Scientist: The target is a bacterial DUF3820 family protein.

Target sequence: MATKLLMISFQPQQLKKLATMKMPFGKYAGRVLVDLPEPYVCWFEKKGFPAGELGELMRTLYEIKVNGLEYLLQPLREPPQKPASQRSGKP

Starting binder sequence: NPPPISEREEDNEVKFIRYMTGGKYSRAEARRYFRRTLRRMRRRGERPDAFDVAERVLDILMP

Structure prediction before any mutation:
């Protein structure tokens, strides 16, 4: 039986980048990718992710968030650094 | 009153526009679209933040 069931499988390299790489643009520029608000990540899922590596990382982040898998990234994260007062309620 | 959009906020949204459009528009072109769109939204009585403007620009450029 050659059943390859759909499994959520993340490359360790991607997880490391999600926990350390900074958003290069937009209202959350400079924020670590894993710390992007879920509504904002969902906005990209609806409208389309950017091309290239950033888009691939953001697709993976979407899967992590919608499947409740953020705990996989906790050991790799830097401590939170900035107050939430700058955060918008929008996606 | 919403706070004014800072130069840094504008620059970050110009980058956003360029990323989403695959680099089709130069920095100057994307900034021109951003500023024109912001002006139009304000004339309609809207009070957009920088992201609102960029989202509107992308709706125009990527329908």
């Amino acid at each position: 039986m050659a059943t390859k069931l759909l499994m959520i499988s993340f490359q360790p390299q991607q997880l490391k980048k999600l926990a350390t790489m900074k958003m290069p643009f937009g209202k959350y520029a400079g924020r670590v990718l894993v710390d992007l608000p879920e509504p904002y990540v969902c906005w990209f899922e609806k409208k389309g992710f950017p091309a290239g590596e950033l888009g691939e990382l953001m697709r993976t982040l979407y899967e992590i968030k919608v499947n409740g898998l953020e705990y996989l990234l906790q050991p790799l994260r830097e401590p939170p650094q900035k107050p939430a007062s700058q955060r918008s309620g929008k996606p | 009153n919403p706070p004014p959009i800072s130069e840094r906020e504008e620059d970050n949204e110009v980058k956003f526009i360029r990323y989403m459009t695959g680099g089709k528009y130069s920095r100057a072109e994307a900034r021109r679209y951003f500023r024109r769109t912001l002006r139009r939204m304000r004339r309609r009585g809207e009070r957009p933040d920088a992201f609102d403007v960029a989202e509107r620009v992308l709706d125009i450029l990527m329908p």

Colleague: All the structures and binding outcomes here are computed rather than measured.

Scientist: The binder's Glu13 rests against target Gly26 and hydrogen-bonds to the backbone of target Lys27. What does Glu13 to Gln do?

Colleague: The predicted effect is strongly negative, and the candidate has no reliable bound arrangement. Glutamine is about the same size, so the loss may come from giving up the carboxylate and its negative charge.

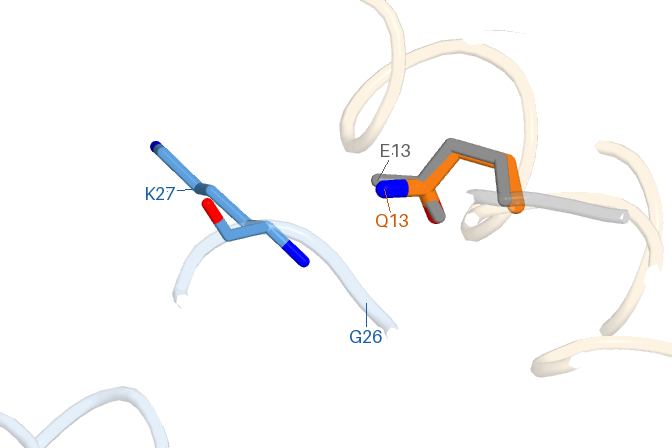
Binder Glu13 to Gln beside target Gly26 and Lys27, with the old side chain gray, the new one orange and target residues blue. Here and below, any dashes link polar atoms that lie close in one sampled model; only those that persist from model to model count as bonds in the text.

Scientist: What about Phe51 to Tyr in the binder's third helix, where the ring lies against target Lys27, Tyr40 and Trp43?

Colleague: Predicted affinity decreases sharply, and the binder's placement becomes uncertain. Tyrosine adds only a hydroxyl, which suggests that this aromatic patch has little tolerance for extra length or polarity at the ring's tip.

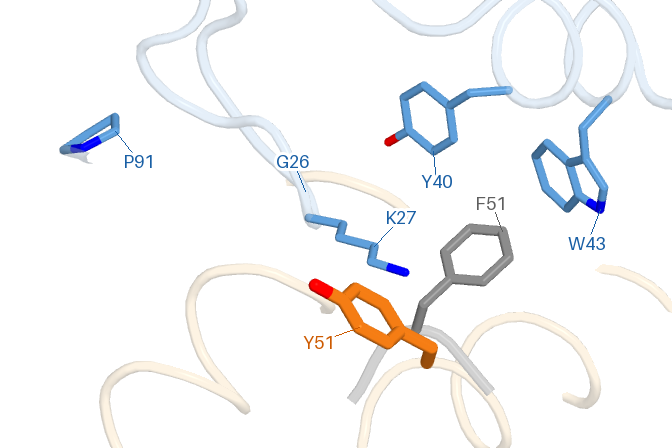
Binder Phe51 to Tyr near target Lys27, Tyr40 and Trp43.

Scientist: In the binder's first helix, Tyr19 touches target Pro24, Phe25 and Leu54. How does Tyr19 to Leu fare?

Colleague: It is predicted to be highly deleterious, so the starting design remains the running best. No dependable complex emerges. A branched side chain may fit this surface less well than a flat ring.

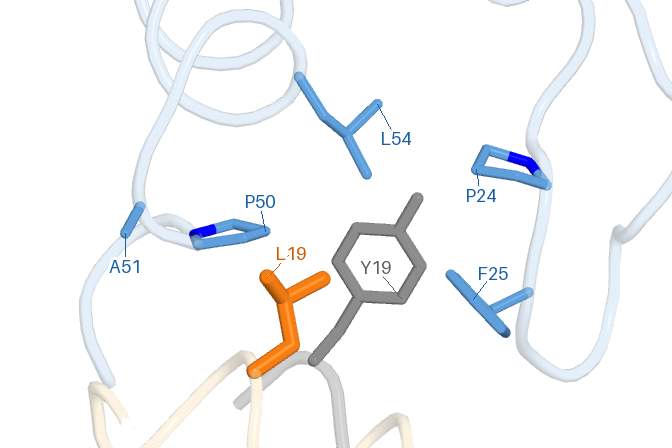
Binder Tyr19 to Leu with target Pro24, Phe25, Pro50 and Leu54.

Scientist: A candidate combines Met20 to Leu with Asp49 to Tyr. Binder Met20 contacts target Phe44 and Pro50, while Asp49, in a binder loop, has no lasting contact. What happens?

Colleague: There is a large decrease in predicted affinity, with no clear binding mode. Methionine's flexible reach may matter, but either substitution could be responsible.

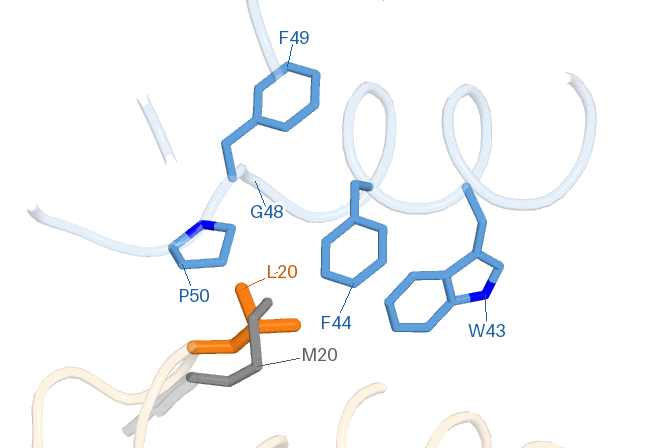
Binder Met20 to Leu near target Trp43, Phe44 and Pro50.

Scientist: And Glu9 to Ala with Tyr19 to Ala? Binder Glu9, in the first helix, has no consistent partner, while Tyr19 covers target Pro24, Phe25 and Leu54.

Colleague: The predicted effect is positive, and both substitutions enter the running best. Ala9 has no regular contact either, and Ala19 touches only target Phe25. Meanwhile, binder Phe16 gains target Gly26, and binder Met20 gains target Trp43. A smaller residue at 19 may let the helix settle differently, though the two substitutions are not separated here.

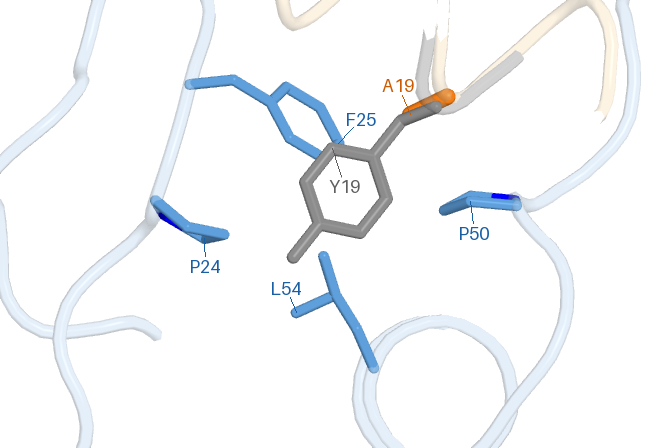
Binder Tyr19 to Ala with target Pro24, Phe25, Pro50 and Leu54.

Scientist: Binder Asn12 meets Gly26 and Ala29 in a target loop, and its backbone hydrogen-bonds to that of Gly26. What comes of Asn12 to Gly?

Colleague: Predicted affinity decreases steeply, and the binder cannot be placed with confidence. Glycine has the backbone atoms for that bond, but it offers no side chain for packing and may loosen the first helix.

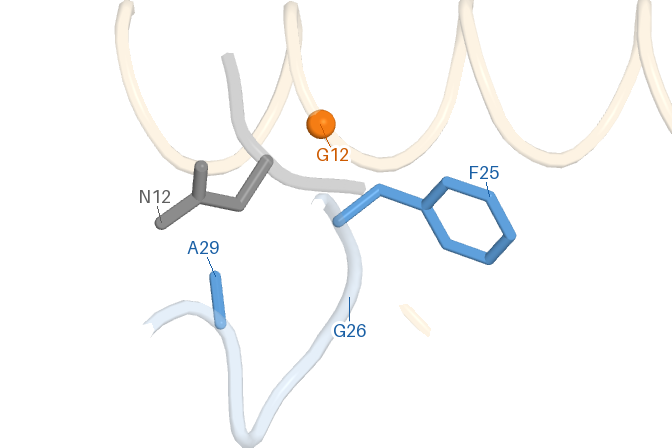
Binder Asn12 to Gly beside target Phe25, Gly26 and Ala29.

Scientist: What about Phe16 to Leu with Ala19 to Leu? Binder Phe16 sits against target Phe25, Gly26, Trp43 and Phe44, and binder Ala19 against that same Phe25.

Colleague: The pair is predicted to be roughly neutral and is not carried forward. Leu16 keeps target Phe25 and Phe44, while Leu19 touches target Phe25 and Pro50. Binder Lys15 also gains Phe25, and target Lys47 picks up packing from binder Met20 and a backbone hydrogen bond from binder Leu58. The substitutions could each be harmless, or could cancel out.

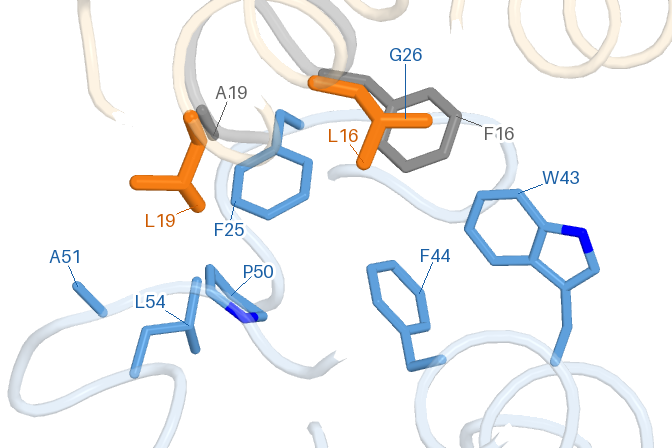
Binder Phe16 to Leu and Ala19 to Leu among target Phe25, Trp43, Phe44 and Pro50.

Scientist: Suppose Phe16 to Ile comes with Glu55 to Trp. Binder Phe16 has those same partners, and Glu55, in the third helix, leans on target Trp43 and hydrogen-bonds to it.

Colleague: That combination is predicted to be severely deleterious, leaving no trustworthy arrangement to inspect. Isoleucine branches close to the backbone and may fit poorly, while tryptophan replaces a carboxylate with a bulky ring. Either could account for the loss.

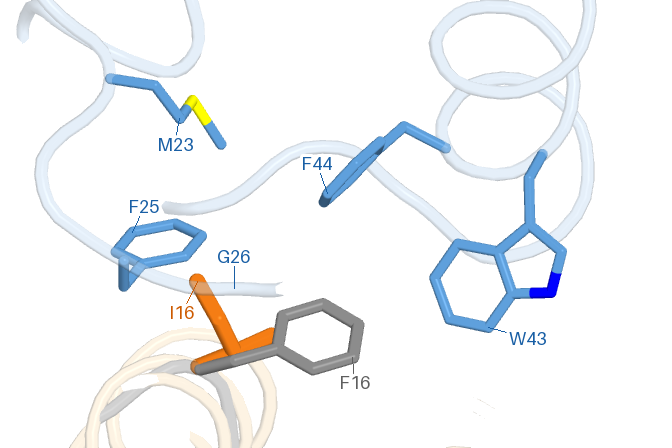
Binder Phe16 to Ile, overlaid on the earlier design's pose, with target Phe25, Gly26, Trp43 and Phe44.

Scientist: Binder Met20 now touches target Trp43, Phe44 and Pro50. How does Met20 to Arg compare?

Colleague: Its predicted effect is very negative, and the bound geometry is unresolved. Arginine is also long and flexible, but its charged end probably suits this nonpolar patch badly.

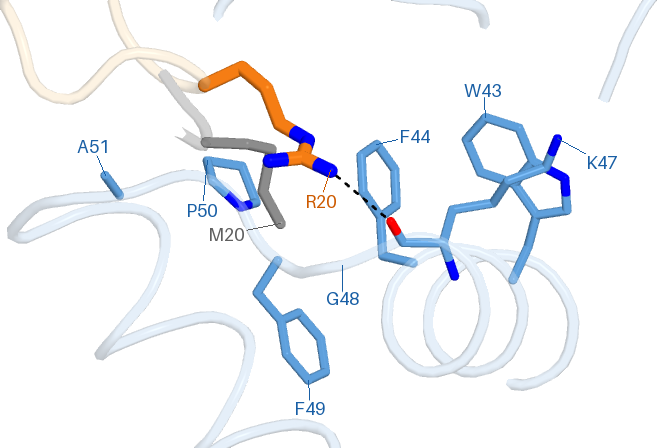
Binder Met20 to Arg near target Trp43, Phe44, Lys47 and Pro50.

Scientist: What does Phe51 to Met do, at the binder position facing target Lys27, Tyr40 and Trp43?

Colleague: Predicted affinity decreases greatly, with no convincing docked structure. Being hydrophobic seems insufficient here, perhaps because a flexible chain lacks the broad, rigid face of the ring.

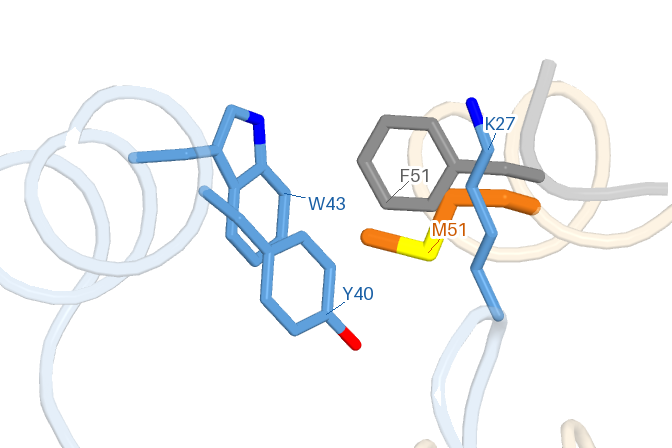
Binder Phe51 to Met with target Lys27, Tyr40 and Trp43.

Scientist: And Glu13 to Arg together with Phe51 to Asp? Binder Glu13 meets target Gly26 and Lys27, and binder Phe51 meets target Lys27, Tyr40 and Trp43.

Colleague: The candidate is predicted to be strongly deleterious, and its contacts cannot be read reliably. Reversing one charge and putting another against aromatic rings are both plausible causes.

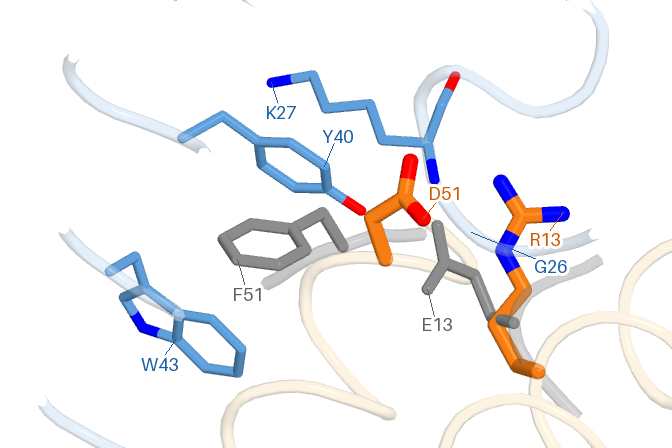
Binder Phe51 to Asp and Glu13 to Arg near target Gly26, Lys27, Tyr40 and Trp43.

Scientist: Binder Asn12 engages target Gly26 and Ala29, and Leu58, in the binder's third helix, rests on target Trp43. What follows from Asn12 to Asp with Leu58 to Ala?

Colleague: The predicted effect is negative, and large. Asp12 keeps the packing and backbone hydrogen bond, but Ala58 only grazes target Trp43, and binder Phe16 loses target Gly26. Reduced cover of the tryptophan may be the cost, though the new charge at 12 could also contribute.

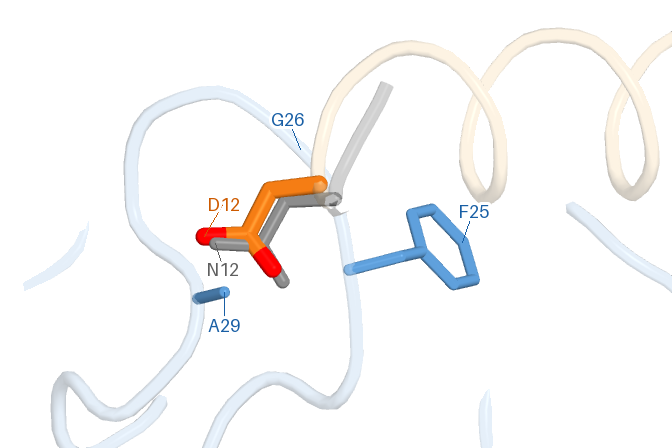
Binder Asn12 to Asp beside target Phe25, Gly26 and Ala29.

Scientist: What about Glu55 to Asp, shortening the binder side chain that lies against target Trp43 and hydrogen-bonds to it?

Colleague: Predicted affinity decreases. Asp55 still touches Trp43 and forms a salt bridge with target Lys47, but the hydrogen bond is absent in this candidate. Glutamate's longer reach may give a better fit against the tryptophan.

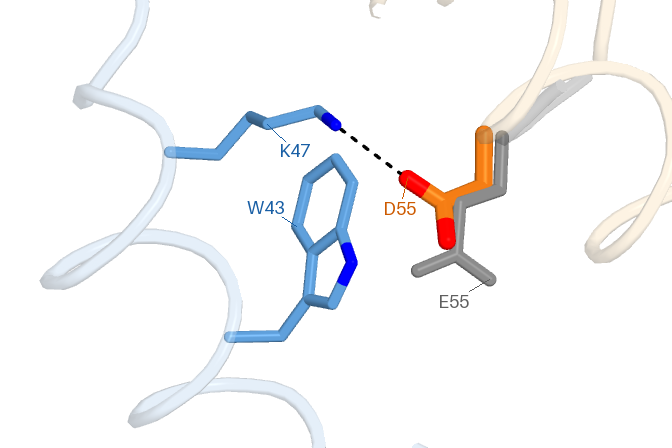
Binder Glu55 to Asp with target Trp43 and Lys47.

Scientist: Binder Ala19 touches just target Phe25. How does Ala19 to Phe turn out?

Colleague: It is predicted to be highly deleterious, with no well-defined complex. The ring may crowd the helix against the target. Size cannot be the whole explanation, however, since the starting design accommodates tyrosine here.

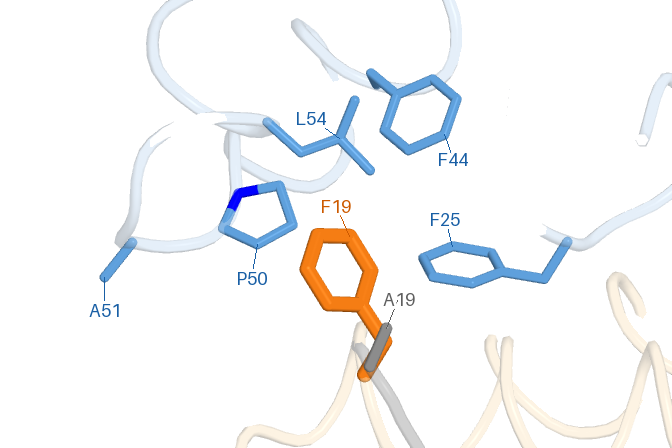
Binder Ala19 to Phe near target Phe25, Phe44, Pro50 and Leu54.

Scientist: Consider Pro4 to Leu with Ala19 to Tyr. Pro4 lies in a binder loop without persistent target contact, and Ala19 sits on target Phe25.

Colleague: Together they have a negative predicted effect. Leu4 finds no regular partner, while Tyr19 reaches target Pro24, Phe25, Pro50 and Leu54. However, binder Phe16 loses target Gly26, and binder Met20 loses target Trp43. Those are the contacts that arrive with the two alanines, so tyrosine may gain its packing at its neighbors' expense. An effect of Leu4 remains possible.

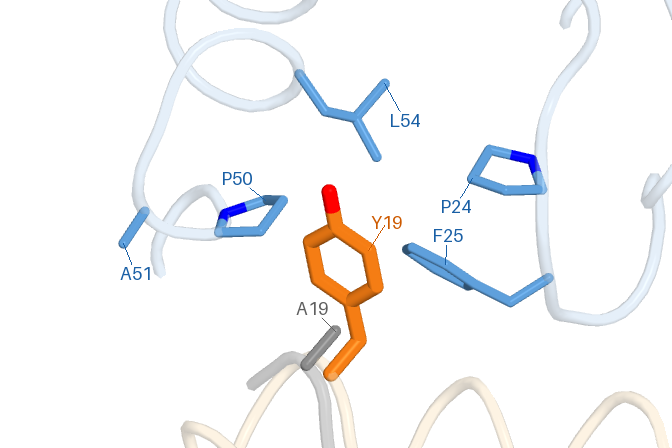
Binder Ala19 to Tyr with target Pro24, Phe25, Pro50 and Leu54.

Scientist: What does Phe16 to Leu do alone, replacing the binder ring that meets target Phe25, Gly26, Trp43 and Phe44?

Colleague: Predicted affinity increases greatly, and this becomes the running best. Leu16 touches only target Phe25 and Phe44, while binder Met20 gains target Lys47. Leucine may nest between the aromatic rings more comfortably, though the contacts alone do not explain so large a gain. The result also implies that Leu19 cancels this benefit in the earlier pairing.

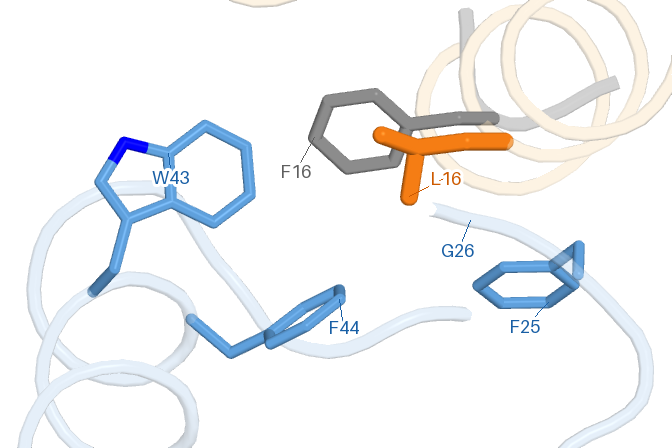
Binder Phe16 to Leu among target Phe25, Gly26, Trp43 and Phe44.

Scientist: How about Leu16 to Asn with Ala19 to Tyr? Both binder residues touch target Phe25, and Leu16 also touches target Phe44.

Colleague: The pair is predicted to be deleterious. Asn16 keeps Phe25 but loses Phe44, Tyr19 spreads over target Pro24, Phe25, Pro50 and Leu54, and binder Met62 adds a backbone hydrogen bond to target Lys47. A polar amide probably suits the aromatic cluster less than leucine does, although tyrosine may share the blame.

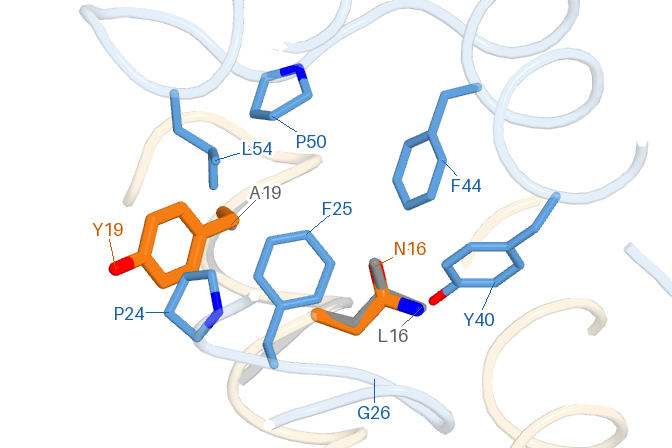
Binder Ala19 to Tyr and Leu16 to Asn near target Pro24, Phe25, Phe44, Pro50 and Leu54.

Scientist: And Phe51 to Val with Glu55 to Asp? Binder Phe51 contacts target Lys27, Tyr40 and Trp43, and binder Glu55 touches and hydrogen-bonds to that tryptophan.

Colleague: Predicted affinity decreases, so the running best stands. Val51 retains only target Lys27. Asp55 keeps both interactions with target Trp43 and adds a salt bridge and a backbone hydrogen bond to target Lys47. Binder Leu16 gains Trp43 as binder Met20 loses it. Lost aromatic packing may outweigh the new polar contacts, but Asp55 is also unfavorable alone, so valine's share is unclear.

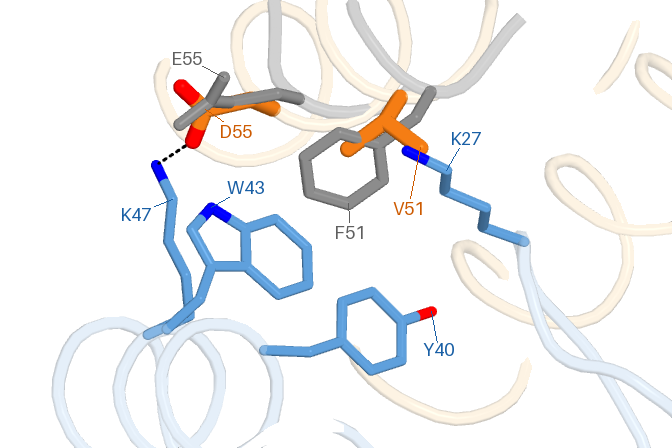
Binder Glu55 to Asp and Phe51 to Val with target Lys27, Tyr40, Trp43 and Lys47.

Scientist: Which design is best overall?

Colleague: The one carrying Glu9 to Ala, Phe16 to Leu and Tyr19 to Ala. Its predicted affinity is far above that of the start, and its interface is modelled with confidence.

Final binder sequence: NPPPISERAEDNEVKLIRAMTGGKYSRAEARRYFRRTLRRMRRRGERPDAFDVAERVLDILMP

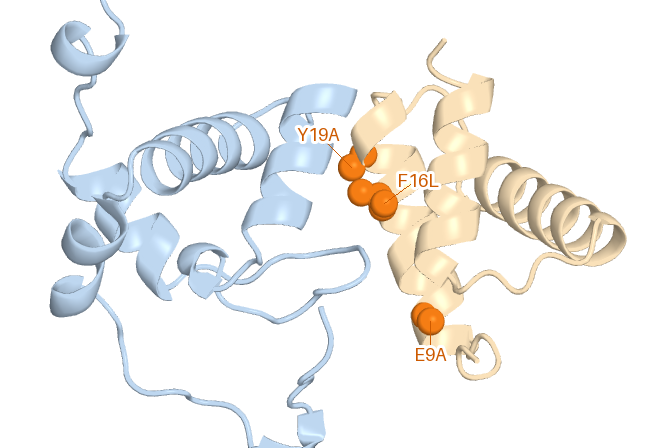
The whole final complex, with the target pale blue, the binder pale orange and side chains that differ from the start as orange spheres.

Scientist: What does this target want from a binder?

Colleague: The predictions favor two binder helices covering the target's loop around Phe25 and its helical Tyr40, Trp43 and Phe44. On the binder's first helix, they prefer a medium-sized nonpolar leucine at 16, a small alanine at 19 and a flexible, uncharged methionine at 20. Binder Asn12, Glu13 and Lys15 hold the target loop, with the first two hydrogen-bonding to its backbone.

On the binder's third helix, they favor a plain aromatic ring at 51, with a long acidic side chain at 55 and probably leucine at 58 against target Trp43. Binder Asp59 pairs with target Lys47, though no candidate tests its importance.

They argue against glycine at binder position 12, losing the acid at 13, leucine or aromatic rings at 19, arginine at 20, replacing Phe51 and shortening Glu55. How well neighboring side chains fit together appears to matter more than how much of the target any one of them touches.